# Varying a nanobody against an OmpR/PhoB-type domain

The nanobody covered a largely strand-and-loop surface of its target, an OmpR/PhoB-type domain-containing protein from Enterobacterales. On the target's strands lay hydrophobic F6, I9, I26 and L125 alongside polar Q15, D17 and R22, while its loops supplied D12 and the stretch from S27 to I36. All structures and outcomes here were computed, and experiments might show different effects on binding.

Target sequence: MENGLFGFIIDDDIQFDIANKRLTRISAVFPERSMIVGAVALNDVMVRFLKCLLTRVSKGEHTVSKETFLKEVWEDHNLVASSQQLWKTIRELKFKLTSIGLNQDFIINVGKVGYSLKIHTVTPLFYRLIS

Starting nanobody: QVQLVESGGGLVQPGGSLRLSCAASRSISGAFVTGWYRQAPGKERESVASHFFTGRIEYADSVKGRFTISRDNAKNTVYLQMNSLKPEDTAVYYCTTIYLFSVEQSWGQGTQVTVSS

This is the structural model for those sequences.
Amino acid sequence: MENGLFGFIIDDDIQFDIANKRLTRISAVFPERSMIVGAVALNDVMVRFLKCLLTRVSKGEHTVSKETFLKEVWEDHNLVASSQQLWKTIRELKFKLTSIGLNQDFIINVGKVGYSLKIHTVTPLFYRLIS
Amino acid sequence: QVQLVESGGGLVQPGGSLRLSCAASRSISGAFVTGWYRQAPGKERESVASHFFTGRIEYADSVKGRFTISRDNAKNTVYLQMNSLKPEDTAVYYCTTIYLFSVEQSWGQGTQVTVSS
């Protein structure tokens, strides 16, 4: 974990738990009996993909390049990277996200440039140690 | 696991006010959402008010303008100020929380509010 980053909150209702490799969605509107919409488990590649995307979006990047994903998700982890692996990872992640109510355009392919999030707020979560 | 203890319920006349308190056994600064639900006899439990980690507050339409949720992180306490009470507000009121990254919703034992002349 870099510098105490341990998760993200998206749109006030989605929690990304990096260590436990999980997304959890809490209803932003009042369901009658429970606030919990659902949770999905992620594999290591999906966790690294989301961490890469959300970190850069939280810093103001509109689109994260394909080359950035290939480096940070695979090459920095001593794995061979390809565009096909990236595309497969995004496709599989999008299917998992539908189970917590996120449609296919949550992650947008921006032509030959890269990928972005469709209009979302992203809040990184850090452990705060005594400074 | 958190323990939630509600207090402040009672009998009040229509138009009156009550303030409910919910004391949490662990710091509520780590709670993703805290809130109040209620259950009237013969009805399903329903959400009344929610206070999210980000500061967003949501109310049921039936209580907007009359109820106010707040919290005091230093006291680990969540409040529900209930004004202009109506007989339809008669219910057991439950405090609830979901801690950050938890997949469980925690509940208190409830406090009775009765609005009757």

Residues are numbered sequentially along each chain, not by an antibody scheme. Every substitution was in the nanobody, and each variant was built on and compared with the best design so far.

## 1. I98H/L100K

With I98H/L100K in CDR3, the nanobody was expected to be a weaker binder. H98 gained a hydrogen bond to target Q15 but lost packing on target M35. L100 had lain against target F6, Q15 and L125, whereas K100 touched only target I9. Polar side chains probably suited these largely hydrophobic surroundings poorly.

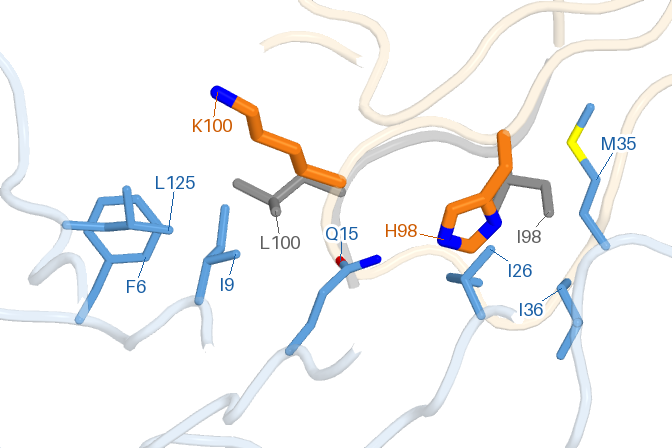
I98H/L100K near target F6, Q15, M35 and L125, with old side chains gray, new ones orange and target residues blue. These views use one predicted model apiece and draw its polar contacts as dashes; the text counts only contacts that most of the models share.

## 2. Y99F/L100F

Y99F/L100F left predicted binding about the same, and was not kept. Y99 had only grazed target Q15, so it had little to lose. F100 traded leucine's contacts for target I9, much as lysine had, but remained hydrophobic, which may explain why it was tolerated.

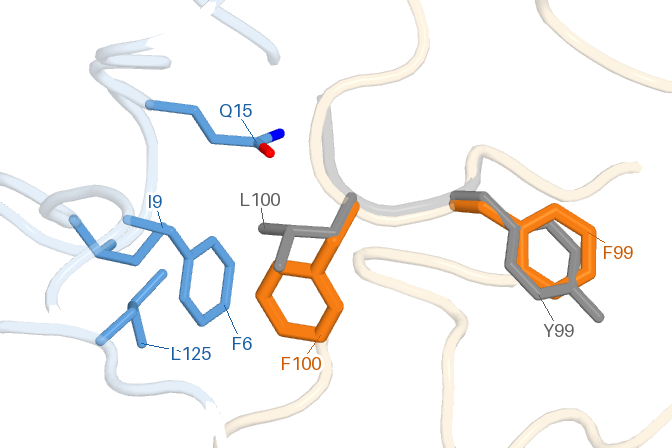
Y99F/L100F with target F6, I9, Q15 and L125.

## 3. S50M/R56V/F101S

S50M/R56V/F101S was expected to be a much weaker binder, and could not be placed reliably on the target. In CDR2, S50 and R56 had made only marginal contact. CDR3's F101 had packed on target F6, Q15, F16, D17 and L125, its backbone hydrogen-bonding to target Q15 and R22. That was the most contact at stake, but no single substitution could be blamed.

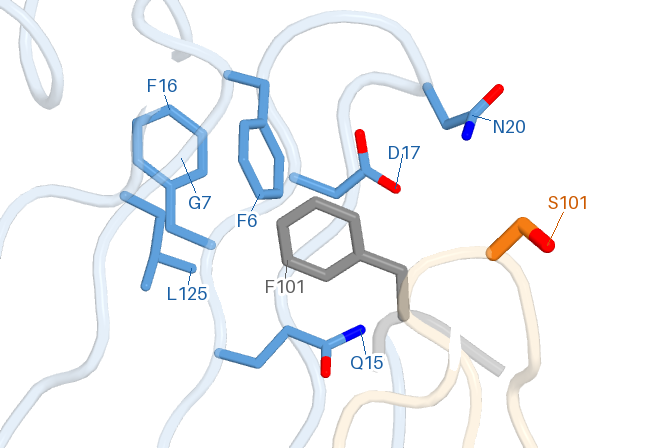
F101S with target F6, Q15, F16, D17 and L125.

## 4. F32K/E104Y

F32K/E104Y sharply weakened predicted binding and gave no dependable model of the complex. CDR1's F32 had rested on target I9, D13, Q15 and I26, while CDR3's E104 had scarcely reached target I36. Replacing a well-packed ring with a flexible, charged chain was the likelier cause.

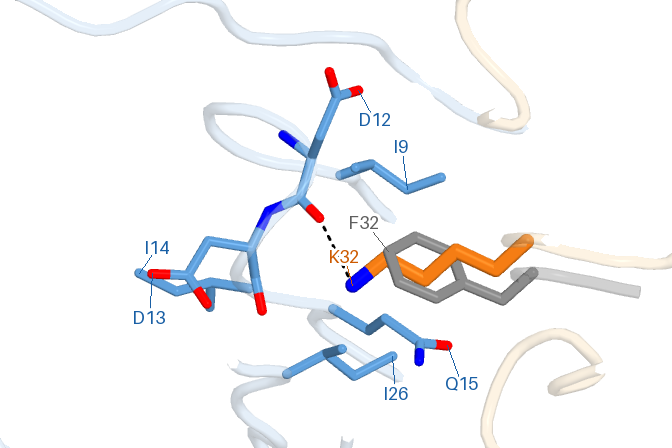
F32K with target I9, D13, Q15 and I26.

## 5. T54S/E58L

The CDR2 pair T54S/E58L was expected to be a stronger binder and became the best design so far. S54 kept threonine's hydrogen bond to target D12 and added one through its backbone. E58 had only brushed target A28, whereas L58 packed on target F30. A smaller hydroxyl residue beside the aspartate, a hydrophobic one beside the ring, or both may have helped.

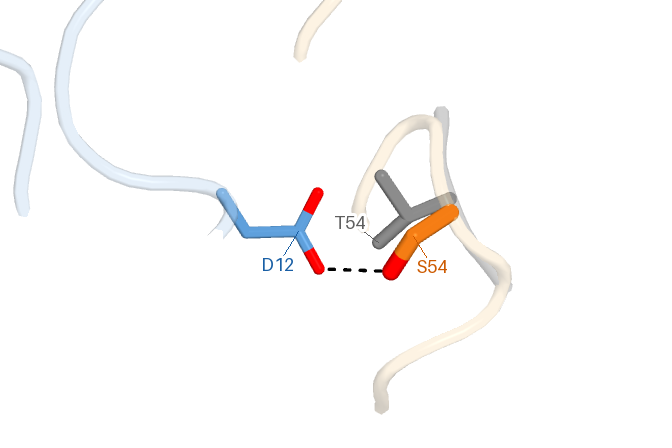
T54S with target D12.

## 6. S54T/F101P/V103L

S54T/F101P/V103L was expected to be a far weaker binder. The nanobody shifted, and T54 gave up the backbone bond to target D12. P101 kept its backbone bond to target Q15 but lost that to target R22, perhaps because proline restricts the backbone and has no amide hydrogen. In CDR3, L103 moved from target V37 to target Q15, T24 and I26, evidently without compensating.

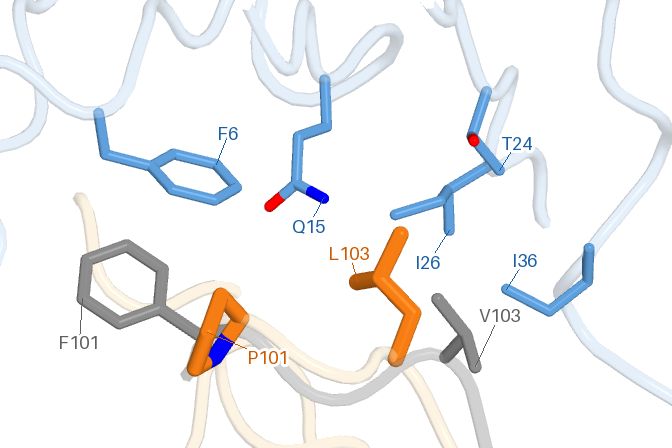
F101P/V103L with target F6, Q15, T24 and I26, the old binder laid onto the new pose.

## 7. F32K/I98Y/Q105V

Predicted binding fell steeply with F32K/I98Y/Q105V, and no credible pose emerged. Besides removing the F32 ring again, this variant put a bulky tyrosine where I98 had packed on target I26 and M35. CDR3's Q105 had hydrogen-bonded to the backbone of target M35, which a valine side chain cannot do. Any of these changes could have mattered.

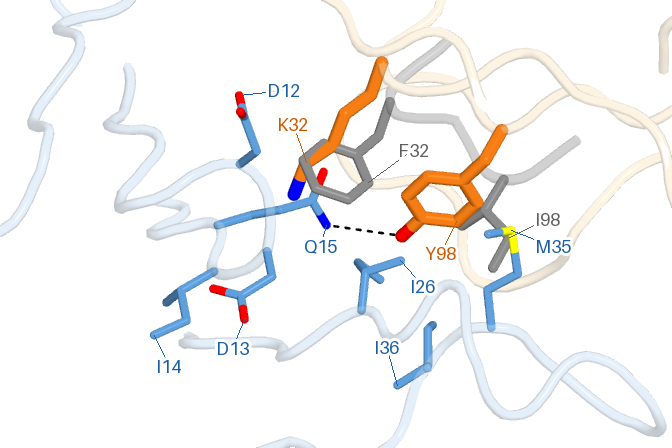
F32K/I98Y with target D13, Q15, I26 and M35.

## 8. F52H/R56E/S102G

F52H/R56E/S102G was expected to be a much weaker binder. CDR2's F52 had packed on target D12 and A28, but H52 hardly reached the target. R56 had formed a salt bridge with target D12, so E56 probably turned attraction into repulsion, and the nanobody settled differently. Position 102 in CDR3 made little contact with either residue in place.

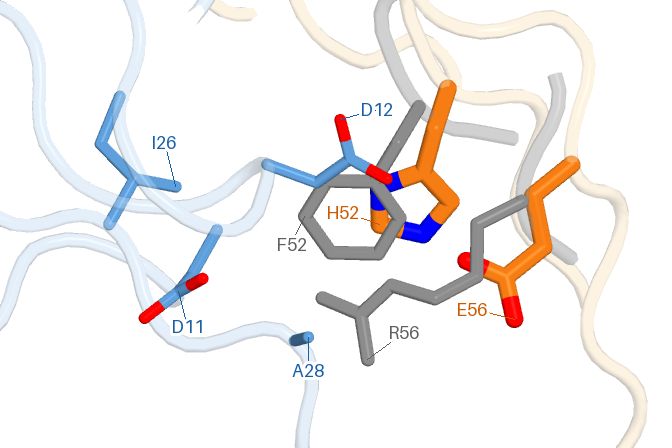
F52H/R56E with target D11, D12, I26 and A28.

## 9. F53L/V103T

F53L/V103T was expected to be neither a stronger nor a weaker binder, and was set aside. CDR2's F53 had packed on target I9 and L125, while the smaller L53 only skimmed target I9. T103 lost valine's packing on target V37 and lay loosely near target R22. Apparently neither side chain's packing was indispensable.

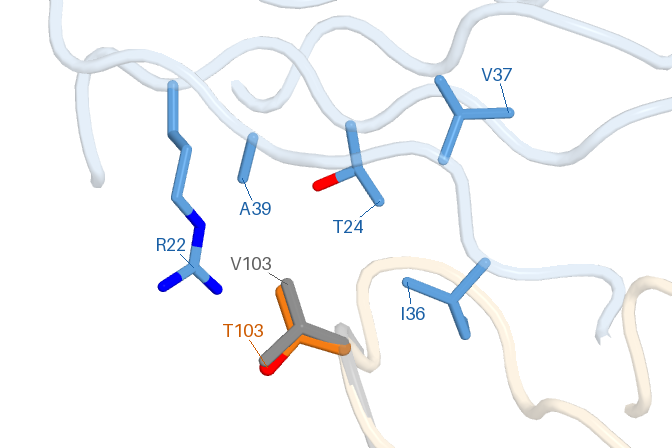
V103T with target R22, T24, I36 and V37.

## 10. F32W/V33R

F32W/V33R in CDR1 made no real difference to predicted binding and was not adopted. W32 still covered target D13, Q15 and I26 and hydrogen-bonded to the backbone of target D12. The nanobody's R33 kept valine's contact with target M35 and added a salt bridge to target E32. Framework contacts with target R33 and S34 disappeared, possibly offsetting these gains.

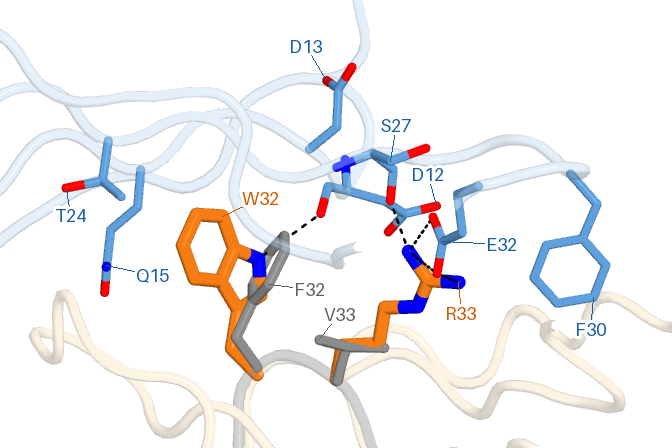
F32W/V33R with target D12, Q15, S27 and E32.

## 11. F32H/S54R/Y59L

F32H/S54R/Y59L was expected to be a weaker binder. H32 hydrogen-bonded to target Q15 and the backbone of target D12 but no longer packed on target I9. Despite its positive charge, R54 abandoned target D12 for a hydrogen bond to target T123. CDR2 position 59 stayed at the fringe of target F30, so the other substitutions were likelier culprits.

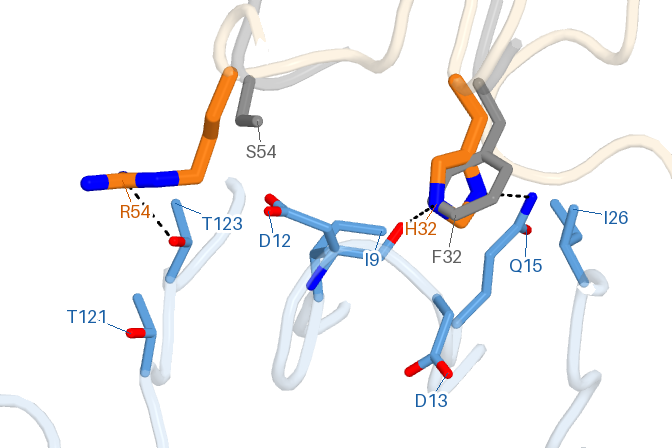
F32H/S54R with target I9, D12, Q15 and T123.

## 12. F101R/Q105R

F101R/Q105R brought a large drop in predicted binding. The pose changed: R101 lay against target F6, Y127 and I130, without the backbone bonds to target Q15 and R22. R105 still touched target M35 but hydrogen-bonded to the backbone of target A28 instead. Losing these polar anchors probably outweighed the new contacts.

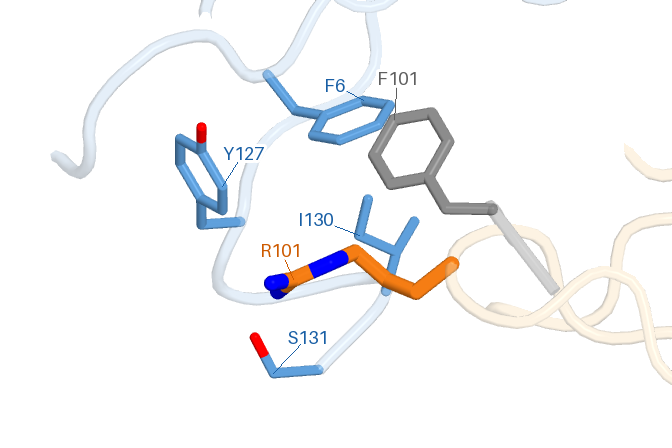
F101R with target F6, Y127 and I130, the old binder laid onto the new pose.

## 13. T34M/F101K/V103T

T34M/F101K/V103T was expected to be a stronger binder and took over as the best design so far. Unlike R101, K101 preserved the backbone bonds to target Q15 and R22. It also packed on target F6 and Y127 and formed a salt bridge with target D17. T103 now rested on target R22, while CDR1's M34 only grazed target M35. Credit could not be divided, but the F101 ring was evidently replaceable.

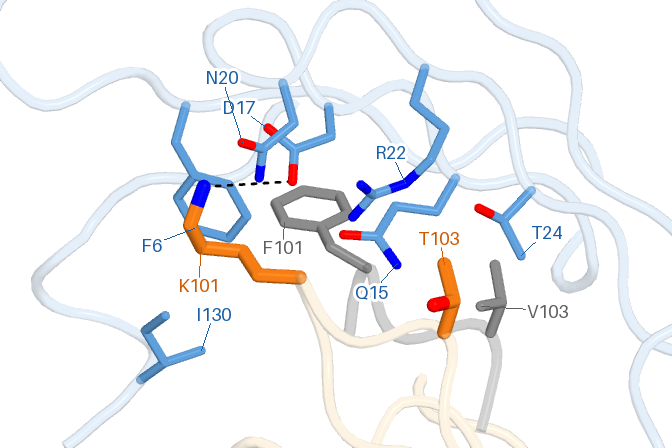
F101K/V103T with target F6, Q15, D17 and R22.

## 14. V33L/S54N/L58V

Predicted binding was far weaker for V33L/S54N/L58V, whose position on the target was left uncertain. V33 had packed on target I26 and M35, and S54 had hydrogen-bonded to target D12, so larger replacements may have fitted poorly. L58 had no consistent contact in the parent design, leaving the effect of L58V unexplained.

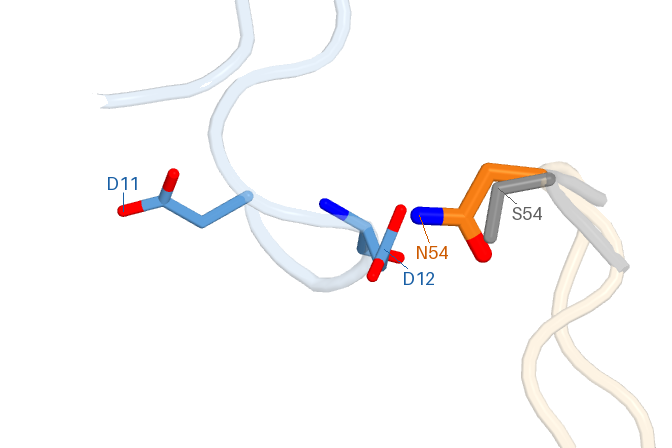
S54N with target D11 and D12, the variant laid onto the earlier design's pose.

## 15. S54G/L100H

S54G/L100H was likewise expected to be a much weaker binder, with no trustworthy pose. Glycine removed the hydroxyl available to target D12. Histidine put a polar ring where L100 had nestled among target F6, I9, Q15, L125 and I130. The latter echoed L100K, although neither substitution had been tested alone.

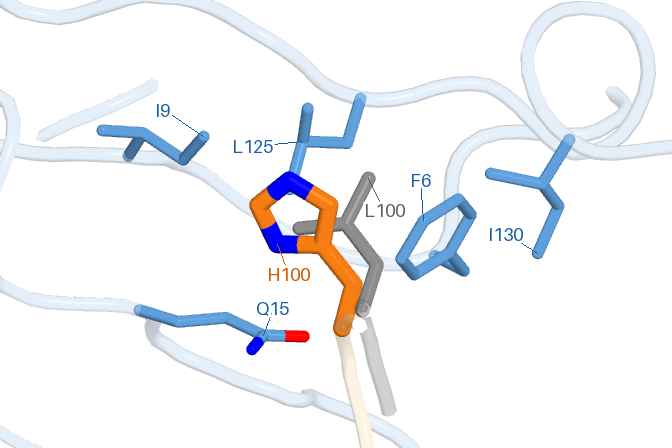
L100H with target F6, I9, L125 and I130, the variant laid onto the earlier design's pose.

## 16. G30I/T103Y

G30I/T103Y weakened predicted binding. CDR1's I30 packed on target I130, which glycine had hardly touched, and Y103 extended threonine's contact with target R22 to target T24. However, K101 lost its backbone bond to target R22, and L100 its packing on target Q15. The added bulk may have nudged CDR3 out of place.

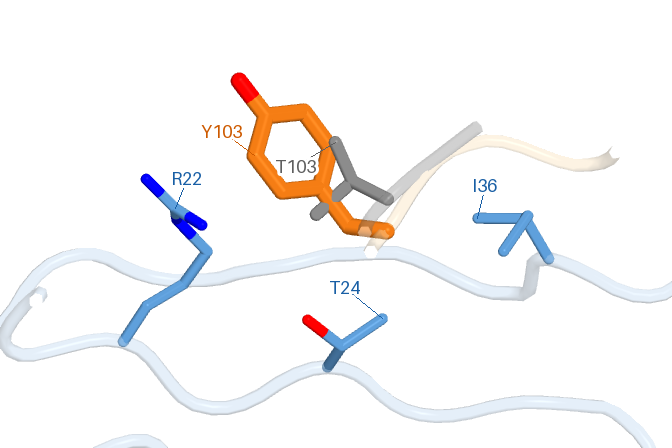
T103Y with target R22, T24 and I36.

## 17. F32Y/F52M

With F32Y/F52M, predicted binding was essentially unchanged, so the best design so far stood. Y32 kept packing on target I9, Q15 and I26 and added hydrogen bonds to the backbone of target D12, D13 and I14. M52 stayed on target D12 but exchanged target I26 for A28. As with W32, extra hydrogen bonds brought no net gain, perhaps because they replaced bonds to water.

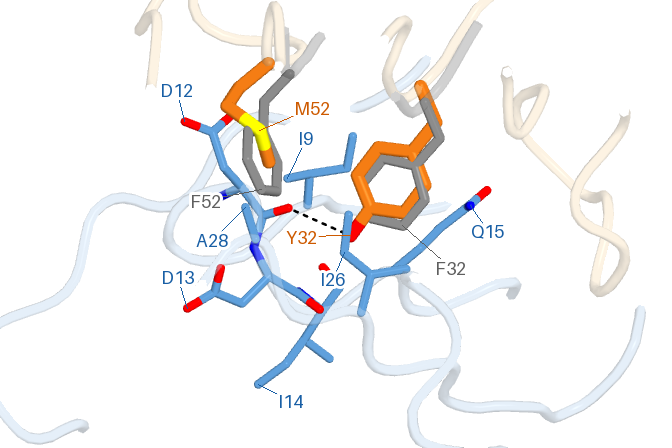
F32Y/F52M with target D12, D13, I14, I26 and A28.

## 18. A31V/K101G

A31V/K101G was expected to be a stronger binder and was kept. CDR1 position 31 made no lasting contact before or after. G101 gave up lysine's packing and its salt bridge with target D17, yet retained the backbone bonds to target Q15 and R22. New hydrogen bonds joined the Y99 backbone to target Q15 and R56 to the backbone of target A28. Glycine's flexibility may have let CDR3 settle more closely, though A31V could also have contributed.

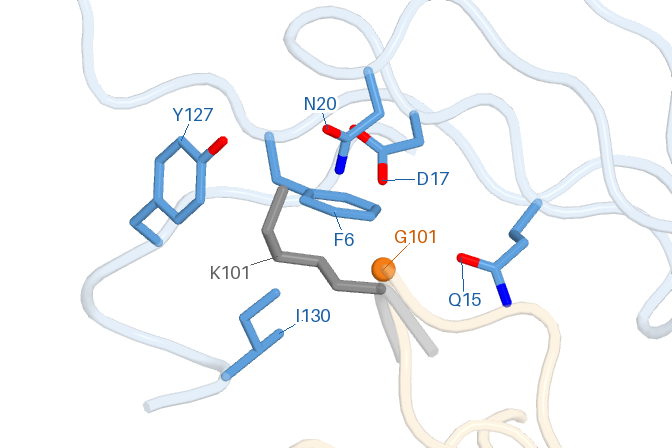
K101G with target F6, Q15, D17 and Y127.

## The resulting nanobody

Variant 18 was the best overall, differing from the start by A31V/T34M/T54S/E58L/F101G/V103T. It was expected to be a much stronger binder than the starting nanobody, and its interface was modelled with confidence.

Final sequence: QVQLVESGGGLVQPGGSLRLSCAASRSISGVFVMGWYRQAPGKERESVASHFFSGRILYADSVKGRFTISRDNAKNTVYLQMNSLKPEDTAVYYCTTIYLGSTEQSWGQGTQVTVSS

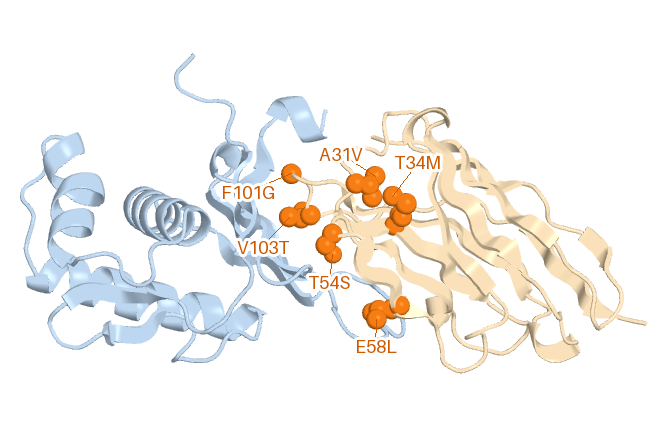
The final complex, with the target pale blue, the nanobody pale orange and side chains that differ from the start as orange spheres.

## What this target wants from a binder

The predictions favored a large aromatic residue at nanobody position 32, against target Q15 and I26, and a hydrophobic one at 100, beside target F6, I9 and L125. At 101, backbone bonds to target Q15 and R22 seemed to matter more than the side chain. Lysine and glycine appeared in improved designs, but serine, proline and arginine did not, always in the company of other substitutions.

Around target D12, the predictions favored a small hydroxyl residue at nanobody position 54, preferably serine, with nonpolar packing at 52 and no acid at 56. The nanobody's V33, Y37 and I98 packed on target M35, Q105 hydrogen-bonded to its backbone, and L58 lay against the neighboring stretch of target loop.

Substitutions to avoid, judging from the combinations modelled, were lysine or histidine at 32 or 100, bulky residues at 103, and anything that pulled the CDR3 backbone away from target Q15 and R22.